Biochemist: The target is an NHL repeat protein from Rotaria magnacalcarata: MDNLRYLYVSDTGKYEVRKYQLKDKNGTLVAGGNGQGNGINQLHTPTYIYVDQQQNVYVSDSSNHRVMCCTQGAKQGSVIVGGNGSGAAANQFNGSGALNFDQHGNLYVVDFLNFRVQRFSLK

The starting minibinder is: LSWEHLFRRIDLPGGSWEVEVPKEDLDEERFLALYDLIEEKRREGFYVQVRLRDGVIIARFIKA

Folding the sequences together gives this model.
């Protein structure tokens, strides 16, 4: 068994993201888990997850129109894009969706109800 | 190849598809196959949503 392999799984009914390894069937909380809400320790609708090489966990918190970044072991996340209300401005989403990074470190986020993909340079 | 004999592919409207794996069925083989499947599809450019619902892990693959 490779102890570096984790399955990162969202649970919209518990408003959390957990990571699981083979030996730990209960998993470890990595984001949310403090009830439904828009606080930095909460999630509303965690839909998509990306994990970078430093094990930072990026969560699309769709109904809060934001992407959260949660460092391993932290008790709360940081809003890295969005979180400025629902809308079509460059700093807004209308339902943040799927996300990915390119090889240059740019973040791409689907902006569902604005029918666009937004690109962010996070340097 | 290993995931195809372990998991049933469920086709969804719009060309998306998913596999469903009861959490209680996750032995070493299934855990590794699911992990490898998810990583492979992300590298192929799929958006991947992984959820836990009623004790079942659902991995959904959405072509970008």
């Amino acid at each position: 068994m490779d102890n570096l392999r984790y399955l990162y799984v969202s649970d919209t009914g518990k408003y959390e993201v957990r990571k699981y390894q083979l030996k730990d069937k209960n998993g470890t909380l990595v984001a949310g888990g403090n009830g439904q809400g828009n606080g930095i320790n909460q999630l509303h609708t965690p839909t998509y997850i990306y994990v970078d090489q430093q094990q930072n966990v990026y969560v699309s918190d769709s109904s809060n129109h934001r992407v959260m970044c949660c460092t391993q072991g932290a008790k709360q996340g940081s809003v890295i894009v969005g979180g400025n209300g629902s809308g079509a401005a460059a700093n807004q989403f209308n339902g943040s969706g799927a996300l990915n990074f390119d090889q240059h470190g740019n973040l791409y986020v689907v902006d569902f109800l604005n029918f666009r993909v937004q690109r962010f340079s996070l340097k | 190849l290993s995931w195809e004999h372990l998991f049933r592919r469920i086709d969804l409207p719009g060309g998306s598809w998913e596999v469903e794996v009861p959490k209680e069925d996750l032995d070493e083989e299934r855990f590794l196959a699911l992990y490898d499947l998810i990583e492979e599809k992300r590298r192929e450019g799929f958006y991947v949503q992984v959820r836990l619902r009623d004790g079942v892990i659902i991995a959904r693959f959405i072509k970008a």

How does it sit?

Structural biologist: The binder's second helix lays Phe31, Leu34 and Tyr35 over a patch around target Leu7. Its third strand pairs with the target, Val50 and Leu52 making backbone hydrogen bonds to target Ser10. All structures and binding effects here are computed, with nothing measured.

Biochemist: The first round makes F31T, L32D and I38E in that helix. Phe31 covers target Arg5, Leu7, Tyr20, Gln21 and Leu22, Leu32 meets target Arg5, and Ile38 grazes target Leu7. What should happen to binding?

Structural biologist: It probably weakens greatly. Thr31 only skims target Arg5 and Leu7, and binder Tyr35 loses target Tyr6 and Leu7. Stripping away hydrophobic cover is a plausible cause, though the substitutions can't be separated. The starting design remains the parent, our running best.

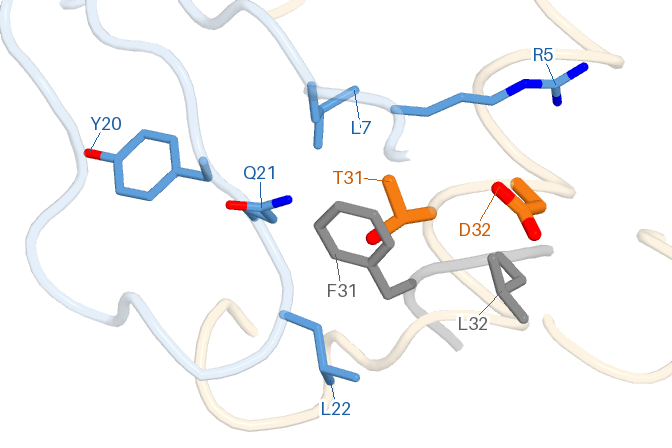
F31T and L32D near target Arg5, Leu7 and Tyr20, with old side chains gray, new ones orange and target residues blue. Only one of the repeated predictions is pictured each time, with dashes for its possible hydrogen bonds; a bond that most other predictions lack is treated as absent in the text.

Biochemist: Next come L34R, Y35F and R51L. Leu34 rests on target Leu7, Tyr35 on target Arg5, Tyr6 and Leu7, and Arg51 brushes target Val9 and Ser10. Affinity-enhancing, reducing or neutral?

Structural biologist: Predicted to be affinity-reducing. Phe35 loses target Leu7, while Arg34 brings a charge beside that hydrophobic residue. Either could contribute.

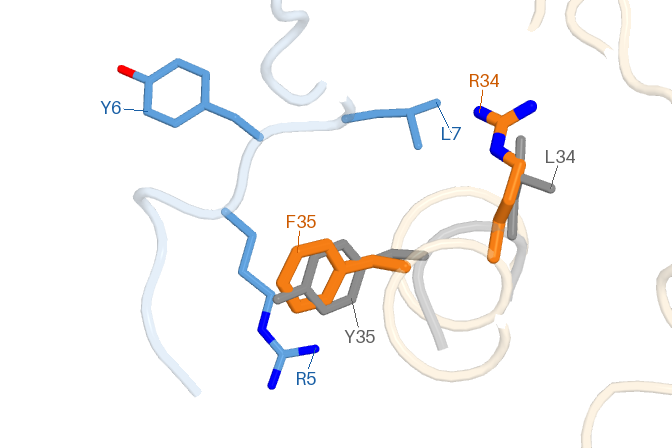
Y35F and L34R beside target Arg5, Tyr6 and Leu7.

Biochemist: Would L32I, V48I and L52R help engagement? Leu32 touches target Arg5, Val48 grazes target Tyr48, and Leu52 pairs with target Ser10.

Structural biologist: No, they should hinder it. Arg52 keeps the backbone pairing and adds a hydrogen bond to target Tyr20, and both isoleucines retain their predecessors' contacts, so the interface offers no clear explanation.

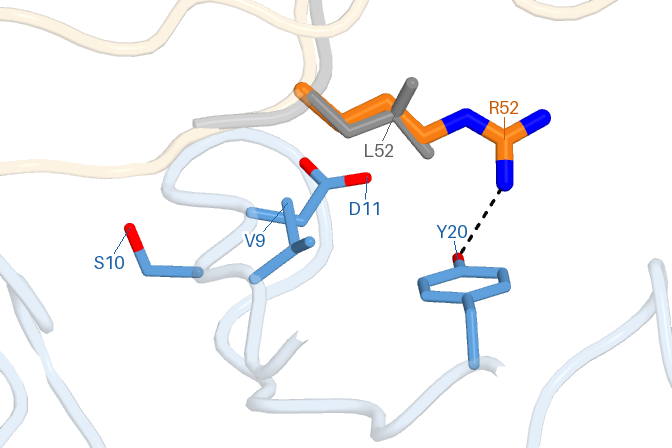
L52R with target Val9, Ser10, Asp11 and Tyr20.

Biochemist: What would Y35E alone do, replacing the ring on target Arg5, Tyr6 and Leu7?

Structural biologist: Probably weaken binding. Glu35 forms a salt bridge with target Arg5 and a hydrogen bond to the target Tyr6 backbone, but no longer packs against Tyr6. Those polar bonds apparently can't replace a broad aromatic surface.

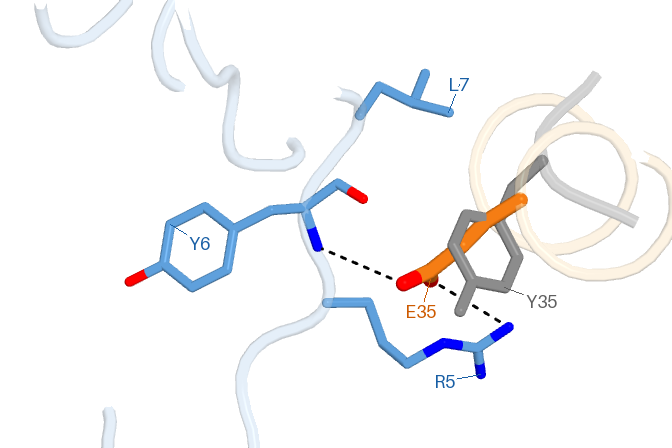
Y35E against target Arg5, Tyr6 and Leu7.

Biochemist: How would you categorise F7V with R51I? Phe7 is in a loop without steady target contact, and Arg51 brushes target Val9 and Ser10.

Structural biologist: Affinity-neutral in the prediction, so the parent stays. Val7 remains off the interface and Ile51 makes the same glancing contacts. Binder Val50 loses a hydrogen bond to target Ser10, with little apparent net cost.

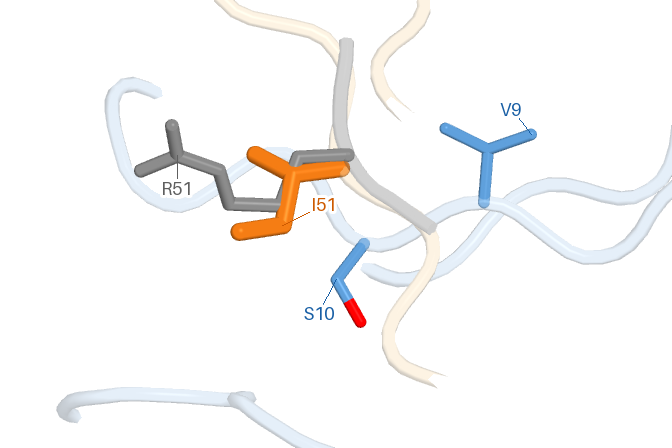
R51I beside target Val9 and Ser10.

Biochemist: Would K23N and I38R help? The binder's loop residue Lys23 lies on target Tyr20 and bonds to the target Lys25 backbone, while Ile38 grazes target Leu7.

Structural biologist: No, they should hinder engagement badly. The shorter Asn23 loses both interactions. Arg38 bonds to the target Tyr6 backbone but presses a charged side chain against target Leu7. Both changes are suspects.

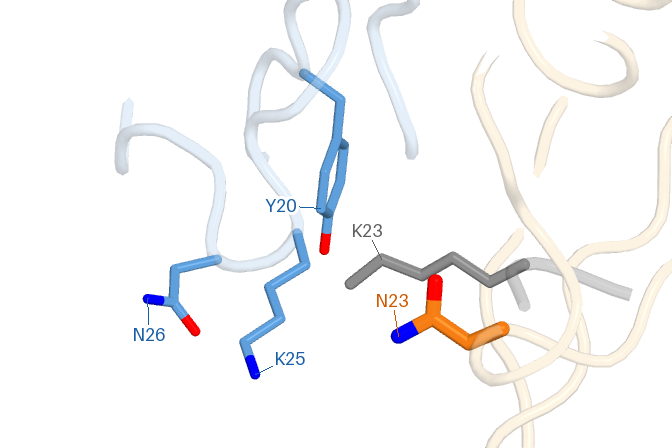
K23N near target Tyr20, Lys25 and Asn26.

Biochemist: What do you expect from L26Y and E28Y? Leu26's backbone bonds to target Lys25, and Glu28, early in the second helix, rests on target Leu22.

Structural biologist: Probably much weaker binding. Tyr28 still meets target Leu22, but Tyr26 loses the hydrogen bond. Binder Tyr35 and Ile62 also lose packing, suggesting that the added bulk shifts the fit.

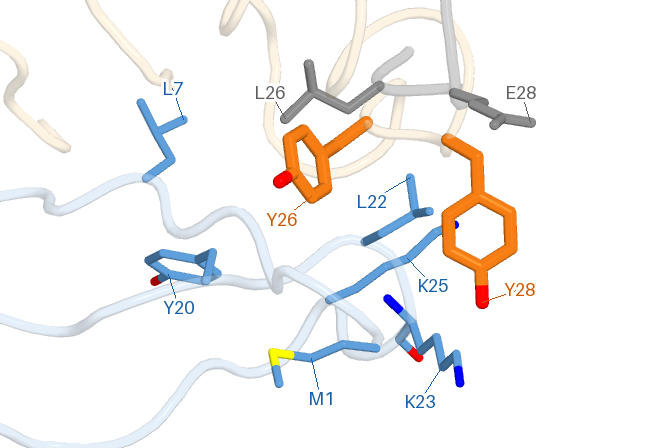
E28Y and L26Y near target Tyr20, Leu22, Lys23 and Lys25.

Biochemist: Categorise Y47F with Q49M, on the third strand. Tyr47 contacts target Ala98 and Val110, while Gln49 bonds to the target Thr47 backbone and lies against target Tyr48.

Structural biologist: Predicted to be affinity-enhancing, and this becomes the parent. Phe47 adds target Leu99, Met49 packs against target Thr47 and Tyr48, and binder Arg51 gains a hydrogen bond to target Thr12. This largely nonpolar surface may prefer greasier partners, though neither substitution earns the credit alone.

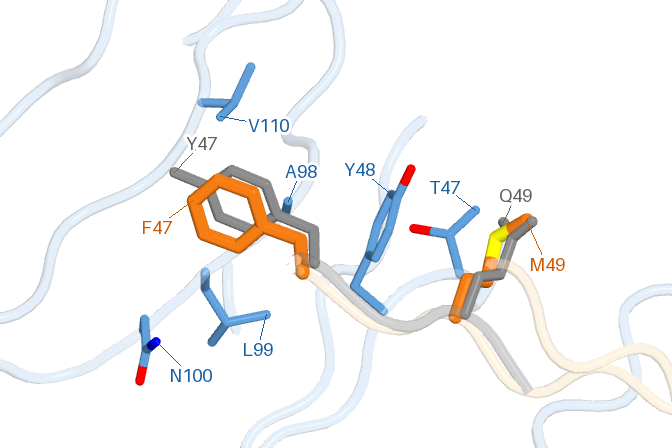
Y47F and Q49M with target Thr47, Tyr48, Ala98, Leu99 and Val110.

Biochemist: Would R9K help, at a loop position with no lasting target contact?

Structural biologist: No, predicted engagement seems unaffected, and it isn't carried forward. Lys9 keeps the charge and likewise stays clear of the target.

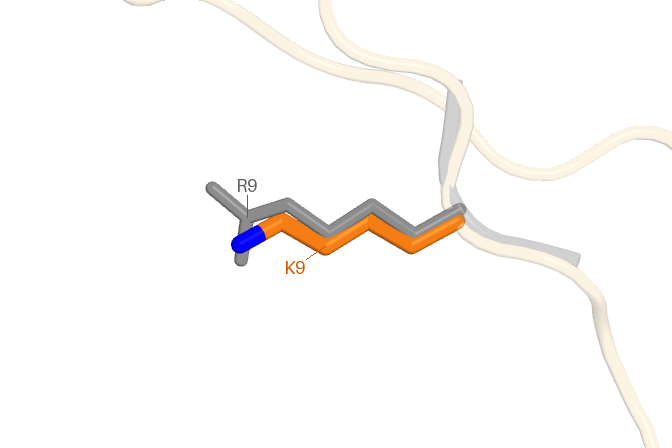
R9K, with no target residue close enough to draw.

Biochemist: What would F47L do? Phe47 now spans target Ala98, Leu99 and Val110.

Structural biologist: Probably little or nothing to binding, so Phe47 stays. Leu47 contacts only target Ala98, which suggests that the ring's extra reach is dispensable.

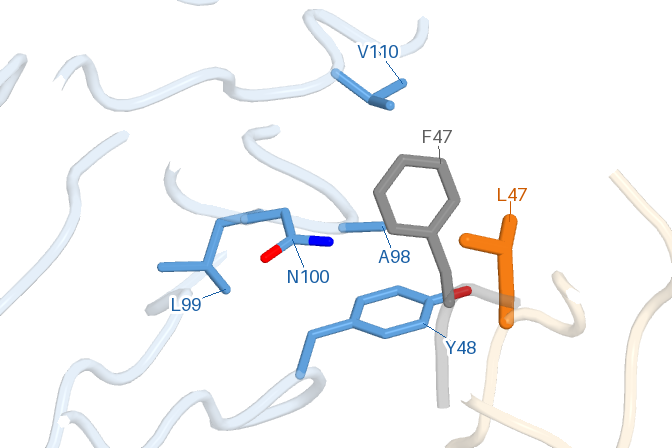
F47L near target Ala98, Leu99 and Val110.

Biochemist: Which category fits F31L with V48F? Phe31 covers the target patch around Leu7 and Tyr20, and Val48 skims target Tyr48 and Ile49.

Structural biologist: Strongly affinity-reducing, by prediction. The binder finds no reliable placement, so I can't describe new contacts. A smaller helix anchor or a crowded strand could be responsible.

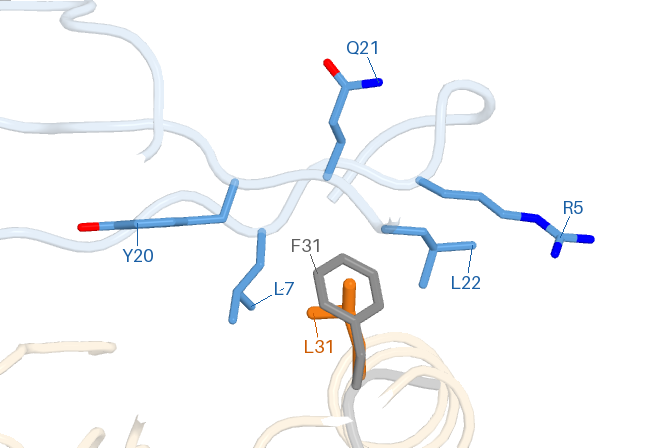
F31L with target Arg5, Leu7, Tyr20, Gln21 and Leu22.

Biochemist: Would K23R, M49R and R51K help? Binder Lys23 holds target Tyr20 and Lys25, Met49 lies on target Thr47 and Tyr48, and Arg51 bonds to target Thr12.

Structural biologist: No, they should greatly hinder engagement. Arg23 trades its predecessor's contacts for a hydrogen bond to target Tyr20, and Lys51 loses target Thr12. Arg49 still packs, though its charge may suit that surface poorly. No single cause stands out.

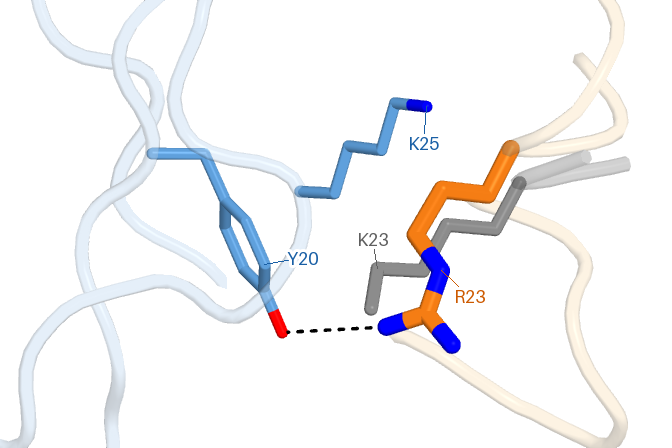
K23R beside target Tyr20 and Lys25.

Biochemist: What about F31L, L34M and L52V? Phe31 and Leu34 share target Leu7, with Phe31 reaching across to target Tyr20 and Leu22, and Leu52 pairs with target Ser10.

Structural biologist: They probably weaken binding sharply. Met34 keeps its contact and Val52 adds packing on target Val9 and Asp11, but Leu31 retains only target Gln21. Binder Tyr35 also slips off target Leu7. I suspect the missing ring at 31, although that substitution never comes alone.

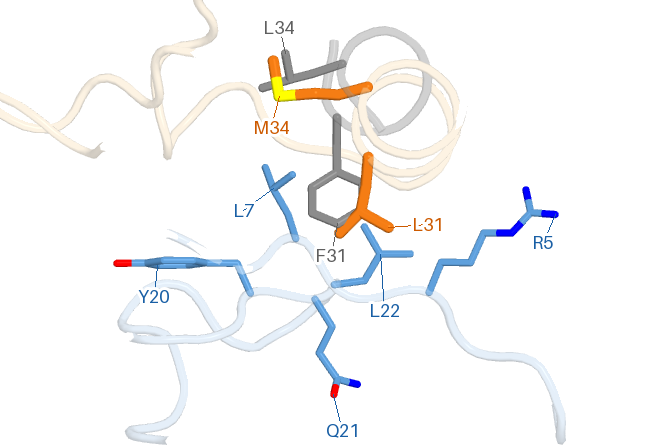
F31L and L34M near target Arg5, Leu7, Tyr20, Gln21 and Leu22.

Biochemist: Categorise Y35Q, which puts a neutral amide where the ring meets target Arg5, Tyr6 and Leu7.

Structural biologist: Predicted to be strongly affinity-reducing. Gln35 keeps target Arg5 and bonds to the target Tyr6 backbone, but loses packing on Tyr6 and Leu7. As with glutamate, a flexible polar side chain seems a poor substitute for the ring.

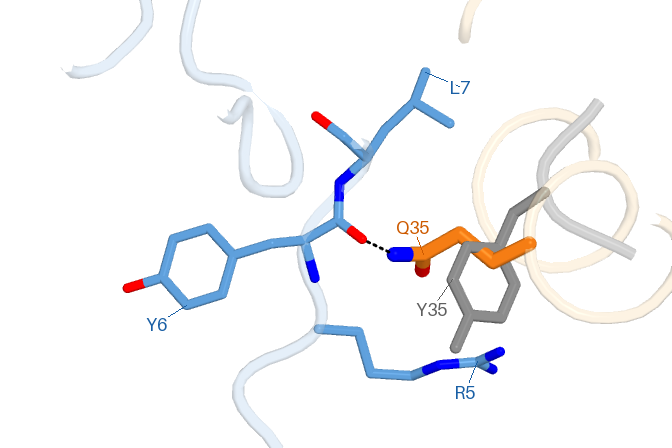
Y35Q against target Arg5, Tyr6 and Leu7.

Biochemist: Would R51L help by itself? In this parent, Arg51 hydrogen-bonds to target Thr12.

Structural biologist: Yes, it should help, and it joins the parent. Leu51 only brushes target Val9, Ser10, Thr12, Pro46 and Thr47. The Thr12 bond goes, as does one from binder Val50 to target Ser10, so the contacts don't explain the gain. Its earlier companions, L34R and Y35F, may have masked a benefit, though that parent was different.

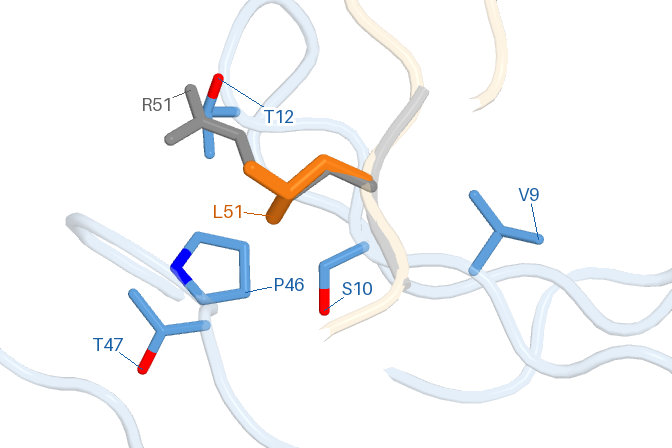
R51L among target Val9, Ser10, Thr12, Pro46 and Thr47.

Biochemist: What would L26E and D27Q do in the loop before the second helix? Leu26 now just grazes target Leu7 and Lys25, and Asp27 has no steady contact.

Structural biologist: Probably weaken binding. Glu26 leaves the interface and Gln27 only skims target Leu22. Leucine may help seat this loop, but such faint contacts explain little.

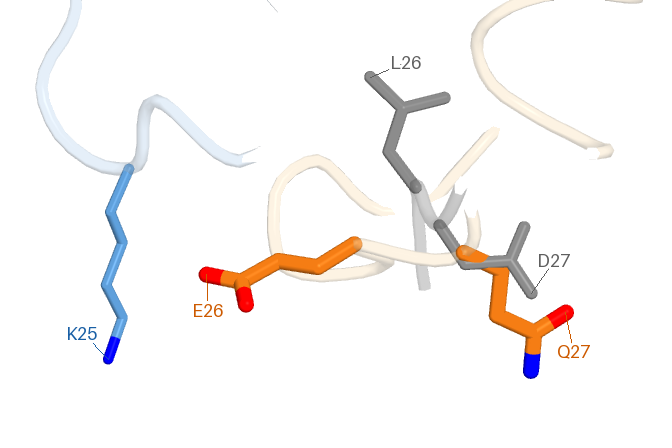
L26E and D27Q near target Lys25, with the old binder laid onto the new pose.

Biochemist: How would you classify K23R with R53F? Binder Lys23 still holds target Tyr20 and the target Lys25 backbone, and Arg53, on the third strand, brushes target Thr12.

Structural biologist: Affinity-reducing in the prediction. Arg23 preserves both interactions this time, and Phe53 makes the same light contact, so the reason isn't evident.

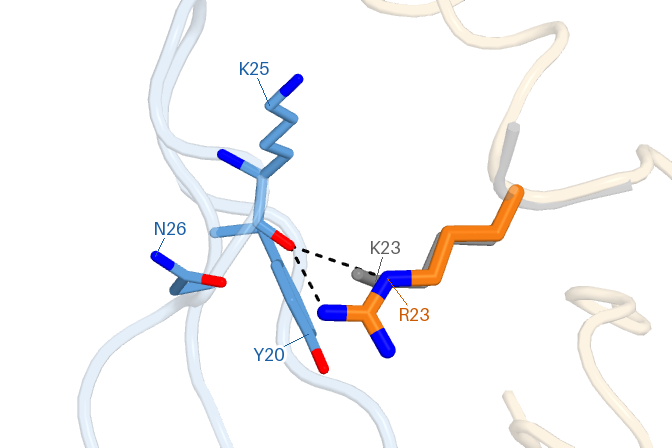
K23R near target Tyr20, Lys25 and Asn26.

Biochemist: Would E20R, E28D and K63P help? Glu28 rests on target Leu22, while Glu20, on the second strand, and Lys63, near the binder's end, make no steady contact.

Structural biologist: Yes, they should help, and all three enter the parent. Asp28 keeps target Leu22 and forms a salt bridge with target Lys23. Binder Leu32 gains target Leu22, while binder Phe47 loses target Val110. The shorter acid may position its charge better, but Arg20 and Pro63, though still off the interface, could contribute indirectly.

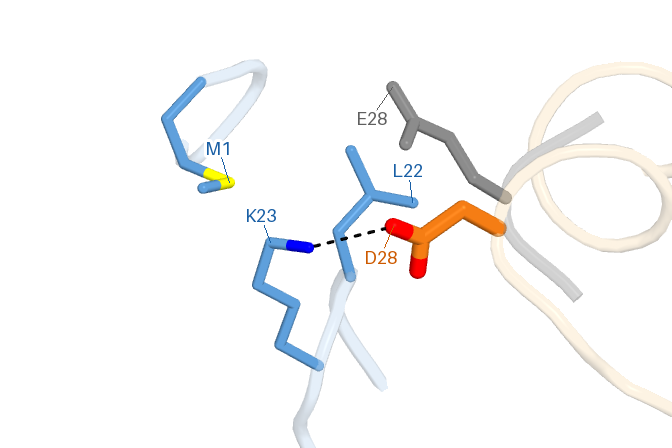
E28D with target Met1, Leu22 and Lys23.

Biochemist: What would D28W do to binding, given Asp28's contacts with target Leu22 and Lys23?

Structural biologist: Probably weaken it greatly. Trp28 packs against both but can't form the salt bridge. Together with the earlier tyrosine variant, this suggests that an acid suits the position better than a bulky ring.

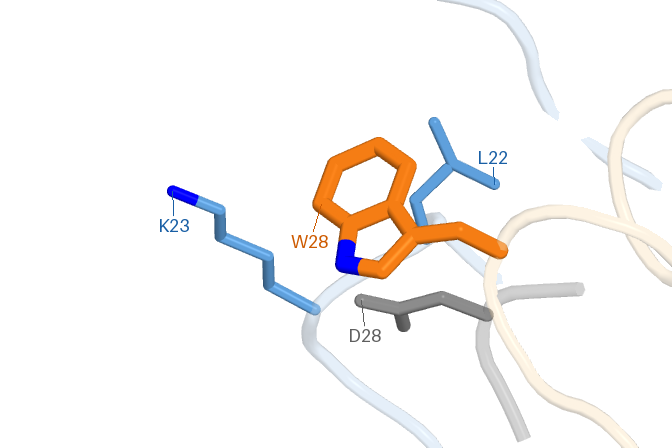
D28W beside target Leu22 and Lys23.

Biochemist: Which design comes out best overall?

Structural biologist: The one carrying E20R, E28D, Y47F, Q49M, R51L and K63P. It is predicted to bind far better than the start, with a confidently modelled interface. Its sequence is: LSWEHLFRRIDLPGGSWEVRVPKEDLDDERFLALYDLIEEKRREGFFVMVLLRDGVIIARFIPA

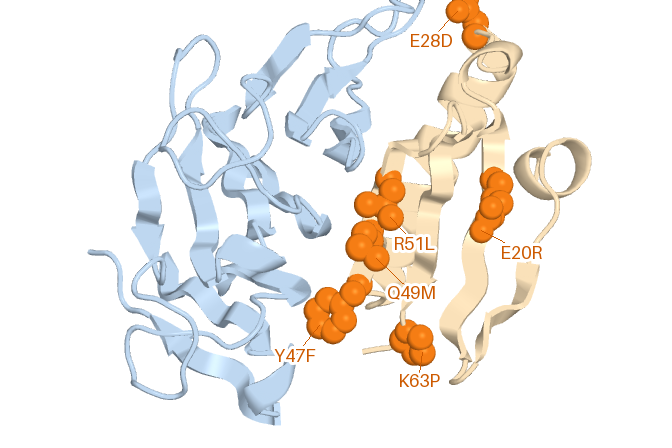
The final complex, with the target pale blue, the binder pale orange and side chains that differ from the start as orange spheres.

Biochemist: So what does this target want from a binder?

Structural biologist: The predictions favor a helix presenting aromatic rings at 31 and 35, with Leu34 alongside, over target Leu7 and its neighbors. The evidence is cleanest for Tyr35, since Phe31 changes only in combinations. Nearby, they favor binder Lys23 against target Tyr20, and aspartate at 28 facing target Lys23.

On the third strand, they favor backbone pairing from positions 50 and 52 to target Ser10, with nonpolar side chains close by: phenylalanine or leucine at 47 against target Ala98, methionine at 49 against target Thr47 and Tyr48, and leucine at 51.

They argue against polar replacements at 35, large rings at 28 and, less certainly, smaller residues at 31 or added charge against target Leu7. A new hydrogen bond or salt bridge is unlikely to pay if it costs the helix its aromatic packing.